Side-chain changes in a nanobody designed against a DUF4878 protein

The target was a DUF4878 domain-containing protein from a Gammaproteobacteria bacterium.

Target sequence: MKKTITLLMILVVSGLAYASNNPSDIIFNYYDALNIGDYKKAYSYLSQERKSVIKENEYVSFHEKAPYKEVYDQFIKYELIKEAILEDTAILELKTKIPAQSIILPIFYSASYMETDTPAGKEELSKFVKKRLKEIGKDVPILYVYGDIVVNMVKENGEWKLAKNKDPQ

Starting nanobody, numbered sequentially along the chain: QVQLVESGGGLVQAGGSLRLSCAASGITLSSFANAWYRQDPGKQRALVARIIGENIKFYDDSVKGRFTISRDNAKNTVHLQMNSLKPEDTAVYYCNALYIMTGDEYWGQGTQVTVSS

In silico complex, binder last:
């Protein structure tokens, strides 16, 4: 007996901008920037502390050279579970949802012939994977895997930014 | 317990070469961006070189063509080959590991490089 997977609330950002005063609005804008391959915009959401340790061109190169993972990560859905704000700091707890690897990875392997080192190639791969998931879903239920992530945020000059996670020293 | 340990520093004459090594324990270096920083007396640490993944390498302009960063995944070490050394290269050199997705960093204790004229 499979555990029934409750549909999590998934915030989908359209072409309309949110009025962005909350940490949660910024984190979803950040994920949306990653999903469309706008890595310069994604970088702009990082705190000054994070920017001090990696330059924009390094950050962009990291994402561009991992095209398979970047398309795969677009299939992660995020749901805000908790938002705890204390003055200029915040901690967000999010639940993640992605199709089980037994379903999604074979689709990616069947597309290994596709060019993915450009934004256009990533978009084509993303469309291919979406189409294949829809086709498979007609015959079998799509199983999902759930996870949890924690995001630390800081307010800088009136804007919420993604901070470093607290690291062990 | 994460630990980064540098070695290979020392005294060398201008025009000479040194190879710095950084051995990591408690993390797998290939999951991180790996870097060498330097610190001149009274100054902040400055990036010298960074390697991301297998082939993405960045260098400070002052060391391009002279220094080479590399990683040995089997030994879990990162290296800095320093050729054509100049007195201006004299500094404490630090190994750094950065997890790009979170911004978290680990640092070594540093190794002194001294280049005499």
């Amino acid at each position: 007996m499979k555990k029934t997977i409750t549909l999590l609330m998934i915030l989908v950002v359209s072409g309309l901008a949110y009025a962005s005063n909350n940490p949660s609005d910024i984190i979803f804008n950040y994920y949306d920037a990653l999903n469309i391959g706008d890595y310069k915009k994604a970088y702009s959401y990082l705190s000054q502390e994070r920017k001090s340790v990696i330059k924009e061109n390094e950050y962009v190169s990291f994402h561009e050279k991992a095209p398979y993972k970047e398309v795969y990560d677009q299939f992660i859905k995020y749901e805000l579970i908790k938002e705890a704000i204390l003055e200029d700091t915040a901690i967000l707890e999010l639940k993640t949802k992605i199709p089980a690897q037994s379903i999604i990875l074979p689709i990616f392997y069947s597309a290994s012939y596709m060019e993915t080192d450009t934004p256009a190639g990533k978009e084509e791969l993303s469309k291919f994977v979406k189409k294949r998931l829809k086709e498979i879903g007609k015959d079998v239920p799509i199983l999902y895997v759930y996870g949890d992530i924690v995001v630390n945020m800081v307010k800088e000059n009136g804007e919420w930014k993604l901070a470093k996670n607290k690291d062990p020293q | 317990q994460v630990q980064l340990v540098e070695s290979g520093g020392g005294l060398v004459q201008a025009g000479g070469s040194l190879r710095l090594s950084c051995a990591a324990s408690g993390i797998t270096l290939s999951s991180f961006a790996n870097a060498w920083y330097r610190q001149d007396p009274g100054k902040q640490r400055a990036l010298v070189a960074r390697i991301i993944g297998e082939n993405i390498k960045f260098y400070d302009d002052s060391v391009k063509g002279r220094f080479t960063i590399s990683r040995d995944n089997a030994k879990n070490t990162v290296h800095l080959q320093m050729n054509s050394l100049k007195p201006e290269d004299t500094a404490v050199y630090y190994c750094n590991a950065l997890y790009i997705m979170t911004g978290d960093e680990y640092w070594g204790q540093g190794t002194q490089v001294t280049v005499s004229s």

All structures and mutation effects described here came from computational prediction rather than measurement.

The first candidate changed the nanobody's phenylalanine 32 to tyrosine, in CDR1, and was predicted to be neutral. Neither ring made a consistent contact with the target, so the added hydroxyl had no evident partner. The starting design remained the parent sequence, the best design so far and the basis for the next mutation.

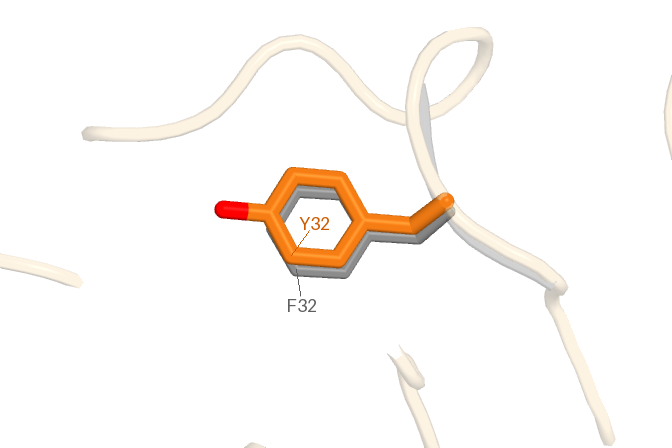
Phenylalanine 32 to tyrosine, with no target residue near enough to draw; close-ups show the old side chain in gray, the new one in orange and target residues in blue. Here and below, any dashes link polar atoms that lie close in one sampled model; the text counts only contacts that most of the models share.

Changing methionine 101 to phenylalanine, in CDR3, was predicted to weaken binding. The methionine had rested against the target's Phe62 and His63 while its backbone hydrogen-bonded to the target's Arg50. With phenylalanine, the complex could not be modelled reliably. A bulky, rigid ring may have fitted poorly where a flexible chain could adapt, and the mutation was dropped.

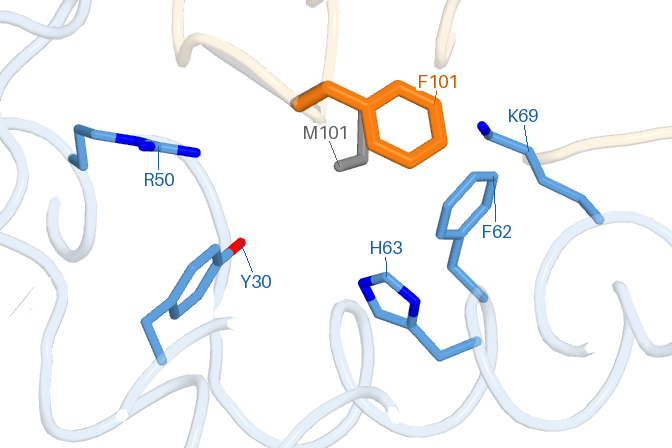
Methionine 101 to phenylalanine, with target residues including Arg50, Phe62 and His63.

Aspartate 104 to asparagine, also in CDR3, was predicted to be harmless. Both side chains lay against the target's Asn165 and hydrogen-bonded to its backbone, and asparagine also reached the target's Pro168. A neutral amide of similar shape could apparently do the same job as the acid. With no gain, the parent sequence stayed as it was.

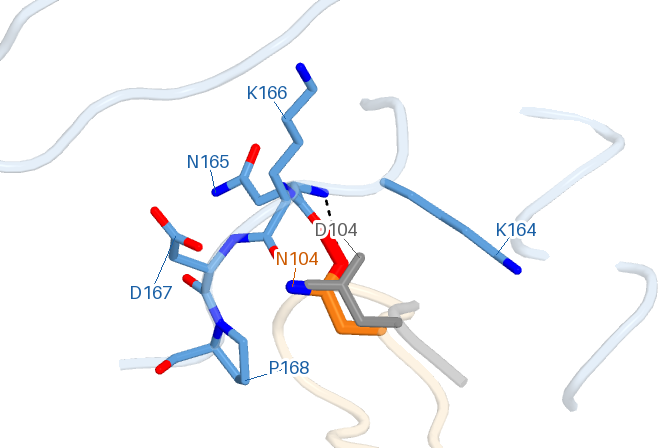
Aspartate 104 to asparagine, beside the target's stretch from Lys164 to Pro168.

In CDR2, isoleucine 52 to alanine came out level in the prediction and was not adopted. Isoleucine had touched the target's Glu58 and Phe62, whereas alanine reached only Phe62. The nanobody's Met101 also lost contact with the target's His63. These contacts seemed to contribute little, a reminder that a residue can sit in an interface without carrying much of it.

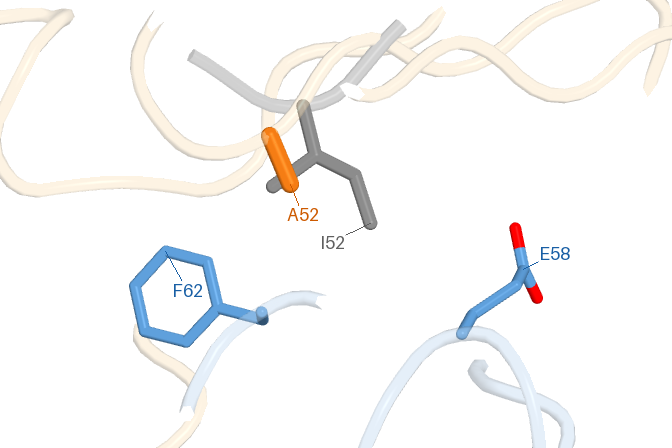
Isoleucine 52 to alanine, with the target's Glu58 and Phe62.

The next candidate changed threonine 102 to glutamine in CDR3 and was predicted to be deleterious. Threonine had nestled against the target's Asn165, and the two backbones shared a hydrogen bond. Glutamine gave no dependable binding arrangement and was discarded. Although both residues are polar, threonine is short and branched, and it may have been better at holding the main chain in place for that bond.

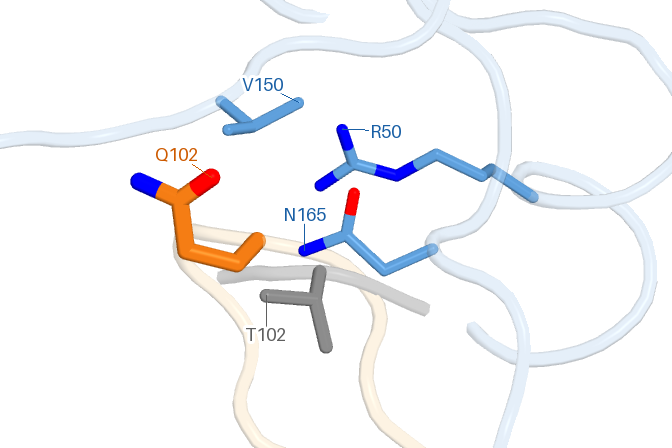
Threonine 102 to glutamine, with the target's Arg50, Val150 and Asn165.

Glycine 103 to alanine, one step further along CDR3, fell far behind in the prediction. The glycine had only grazed the target's Arg50 and Lys164, yet adding one methyl group left the nanobody without a credible placement. Glycine takes little room and permits backbone angles that other residues disfavor, and either property might have mattered here. It stayed in the parent sequence.

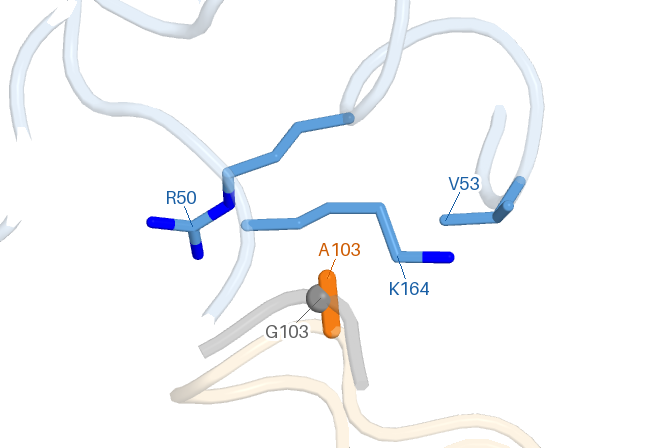
Glycine 103 to alanine, with the target's Arg50, Val53 and Lys164.

Mutating glutamate 105 to valine in CDR3 was predicted to be very harmful. Glutamate had lain along the target's Val53 and formed a salt bridge with its Lys164. The valine candidate yielded no trustworthy complex and was set aside. Valine is short and uncharged, so it probably could neither keep the salt bridge nor reach far enough to offer other contacts in its place.

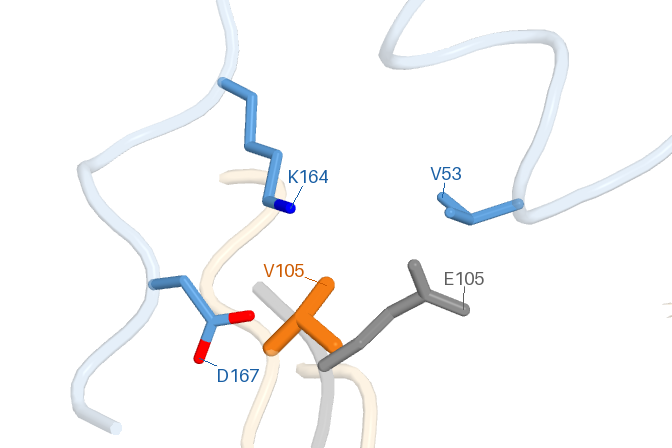
Glutamate 105 to valine, with the target's Val53, Lys164 and Asp167.

One candidate combined phenylalanine 58 to methionine in CDR2 with isoleucine 100 to asparagine in CDR3, and it was predicted to weaken binding greatly. The nanobody's Phe58 had leaned on the target's Glu58. Its Ile100 had sat among the target's Ile54, Tyr59 and Phe62, with a backbone hydrogen bond to Arg50. No reliable complex emerged, and neither mutation was kept. Putting a polar amide into that hydrophobic patch was a plausible cause, but the effects of the two mutations could not be separated.

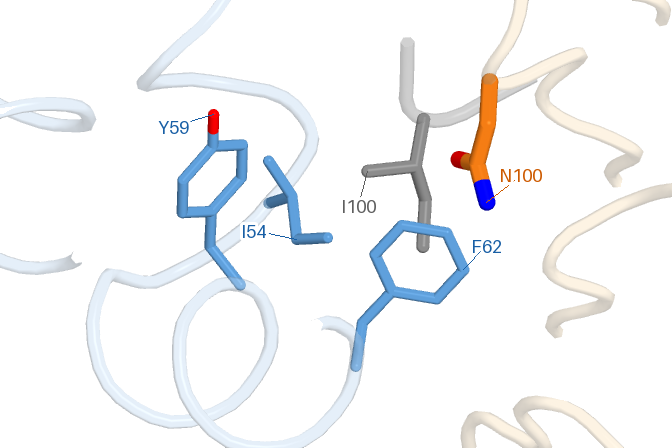
Isoleucine 100 to asparagine, with the candidate overlaid on the earlier design's pose beside the target's Ile54, Tyr59 and Phe62.

Methionine 101 to proline was predicted to be beneficial. Proline preserved the backbone hydrogen bond to the target's Arg50 and the contact with Phe62, while giving up His63. Since no contact was gained, the advantage may have come from the proline ring restricting CDR3 to a suitable shape. This candidate became the parent sequence.

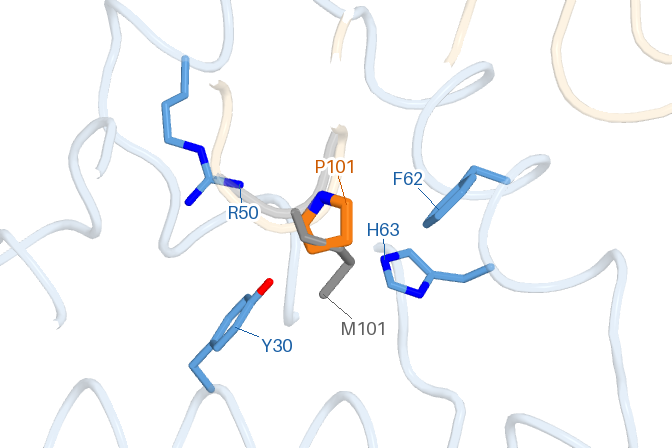
Methionine 101 to proline, with the target's Tyr30, Arg50, Phe62 and His63.

At the same position, proline 101 to isoleucine came out behind in the prediction. Isoleucine made the same backbone bond to the target's Arg50 and also touched Phe62, so the contacts did not explain the difference. Together with the methionine and phenylalanine results, this suggested that a compact, constrained residue mattered more than hydrophobic bulk. Proline was retained.

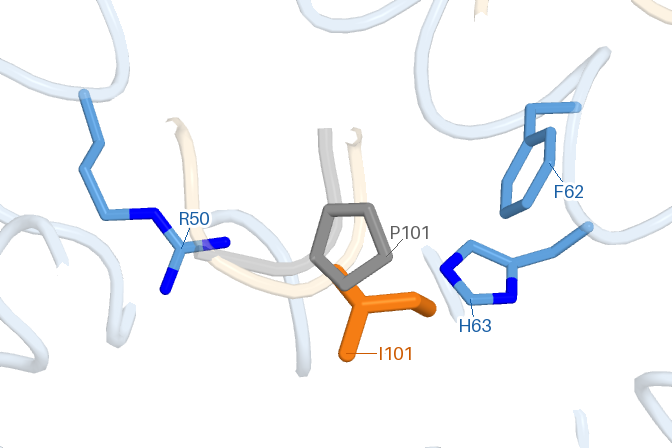
Proline 101 to isoleucine, with the target's Arg50, Phe62 and His63.

Glycine 103 to glutamine was predicted to be strongly deleterious. The glycine's faint contacts with the target's Arg50 and Lys164 gave way to a complex too uncertain to interpret. A small nonpolar side chain and a longer polar one had now both fared badly, which pointed to a need for glycine itself. The parent sequence was unchanged.

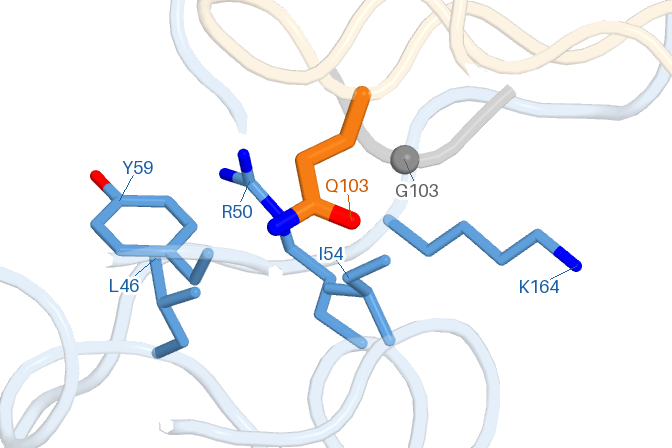
Glycine 103 to glutamine, with target residues including Arg50, Ile54, Tyr59 and Lys164.

Replacing the nanobody's phenylalanine 58 with leucine was predicted to be harmful. In the parent sequence, the ring covered the target's Asn57 and Glu58, but leucine touched only Glu58. A broad, flat side chain appeared to suit this helical surface better than a smaller branched one, and phenylalanine stayed.

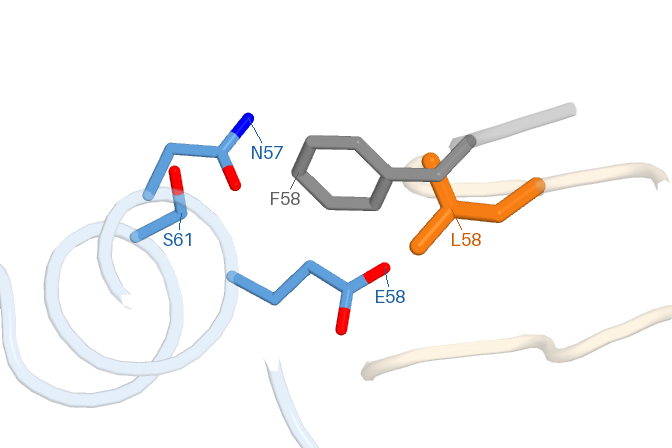
Phenylalanine 58 to leucine, with the target's Asn57, Glu58 and Ser61.

A candidate pairing phenylalanine 32 to tyrosine with glutamate 105 to phenylalanine was predicted to strengthen binding. Tyr32 still had no regular partner on the target. Phe105 gave up the salt bridge but spread across the target's Glu49, Val53 and Lys164. Elsewhere, the nanobody's framework Tyr37 gained a hydrogen bond to the backbone of the target's Val53, and its Phe58 reached the target's Ser61. The nanobody's Ile52 and Ile56 lost contact with the target's Glu58 and Ser61, respectively.

Because tyrosine 32 alone had been neutral, Phe105 was the likelier source of the gain, although it was never tried by itself. Long charged side chains such as lysine offer nonpolar stems for a ring to lie on, and phenylalanine had the reach that valine lacked. Both mutations entered the parent sequence.

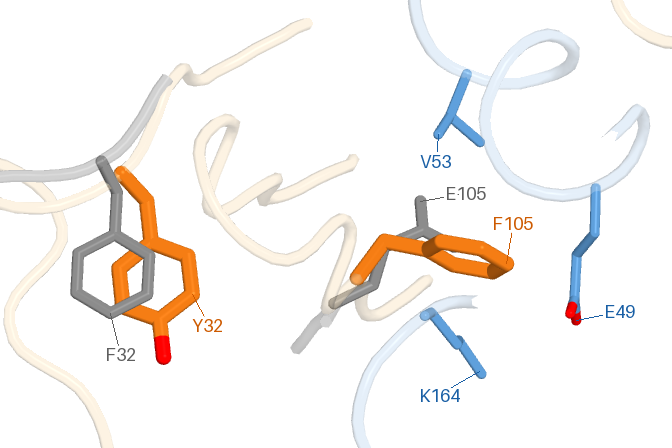
Glutamate 105 to phenylalanine and phenylalanine 32 to tyrosine, with the target's Glu49, Val53 and Lys164.

Asparagine 55 to glycine, in CDR2, was neutral in the prediction. Neither residue engaged the target in any lasting way. A hydrogen bond appeared between the nanobody's Asp104 and the backbone of the target's Asp167, but it brought no clear advantage, and the mutation was not carried forward.

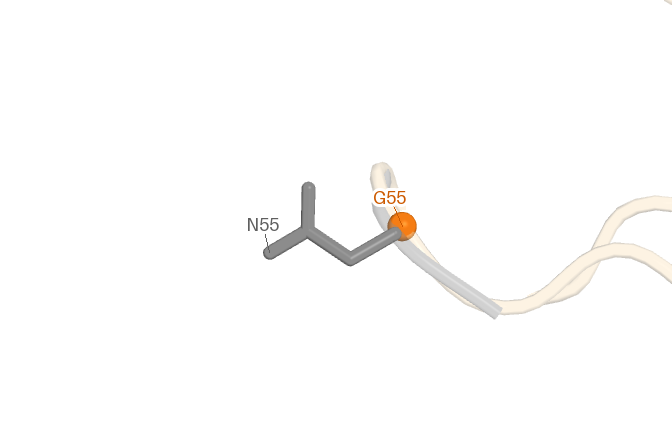
Asparagine 55 to glycine, with no target residue close enough to be shown.

Aspartate 104 to glycine was predicted to be helpful. In the parent sequence, the aspartate sat near the target's Asp167, placing two negative charges together. Glycine removed that pairing and formed a main-chain hydrogen bond with the backbone of the target's Asn165. The nanobody's Tyr32 now touched Asp167, and its Thr102 gained a hydrogen bond to the backbone of the target's Lys166.

Relief of repulsion may have contributed, but asparagine had also removed the charge, in an earlier parent sequence, without benefit. Glycine's small size and flexibility may therefore have helped the two loops settle together. The mutation was kept.

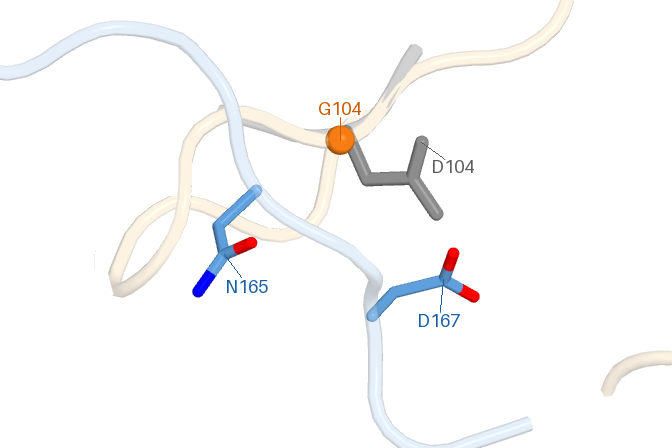
Aspartate 104 to glycine, with the target's Asn165 and Asp167.

Changing isoleucine 27 to histidine in CDR1 together with proline 101 to glutamate put the candidate far behind in the prediction. Ile27 had only brushed the target's Asp167 and Gln169, and histidine made no consistent contact. The nanobody docked differently, with Glu101 against the target's Lys69 and without proline's contacts to Arg50 and Phe62. Exchanging a rigid nonpolar residue for a flexible acid could have driven the shift, though neither mutation was tested alone. Both were discarded.

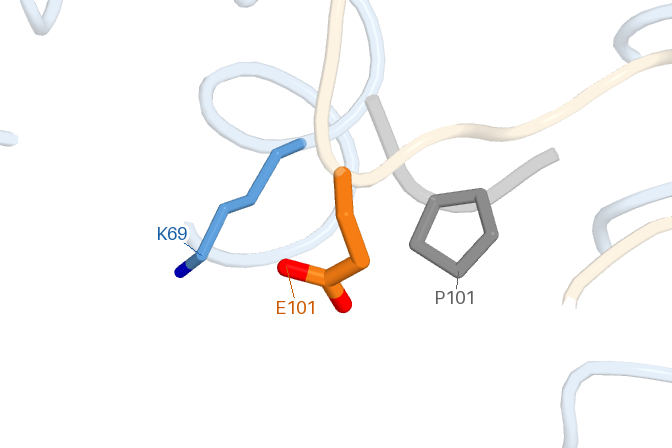
Proline 101 to glutamate, with the old nanobody overlaid on the new pose beside the target's Lys69.

The best design overall carried four mutations: phenylalanine 32 to tyrosine, methionine 101 to proline, aspartate 104 to glycine and glutamate 105 to phenylalanine. It came out far ahead of the starting design in the prediction, although confidence in its modelled interface was only moderate.

Final sequence: QVQLVESGGGLVQAGGSLRLSCAASGITLSSYANAWYRQDPGKQRALVARIIGENIKFYDDSVKGRFTISRDNAKNTVHLQMNSLKPEDTAVYYCNALYIPTGGFYWGQGTQVTVSS

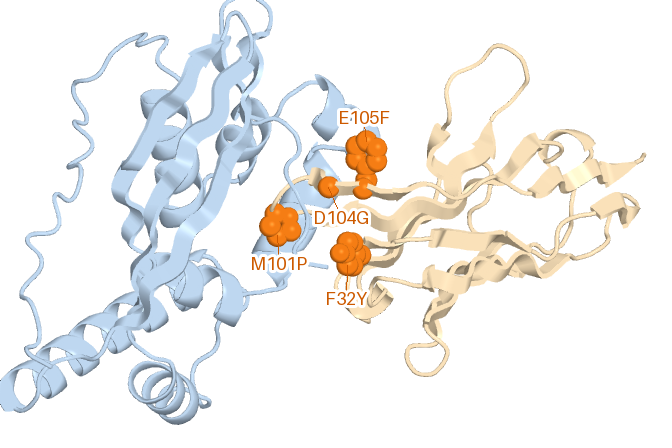
The whole final complex, with the target in pale blue, the nanobody in pale orange and the side chains that differ from the start as orange spheres.

Taken together, the predictions favored a nanobody whose CDR3 joined the target's helical surface to its C-terminal loop. On the helical side, the hydrophobic Leu98 and Ile100 covered the target's Val53, Ile54, Tyr59 and Phe62, while the backbone at positions 100 and 101 bonded to the target's Arg50. Proline was preferred at 101 and a broad aromatic ring at 58, and a ring also suited 105. The nanobody's own Arg50, never varied, supplied a salt bridge to the target's Glu58.

Along the target's loop, the predictions favored small residues that left the backbones free to pair: threonine at 102 and glycine at 103 and 104. The nanobody's Tyr32, Tyr99 and Tyr106 met the target's Asp167 in the final model, while positions 52 and 55 tolerated smaller residues. The predictions argued against any side chain at 103, bulk at 101, glutamine at 102, leucine at 58 and valine at 105. More tentatively, they disfavored polar residues at 100 and 101 and a negative charge beside the target's Asp167.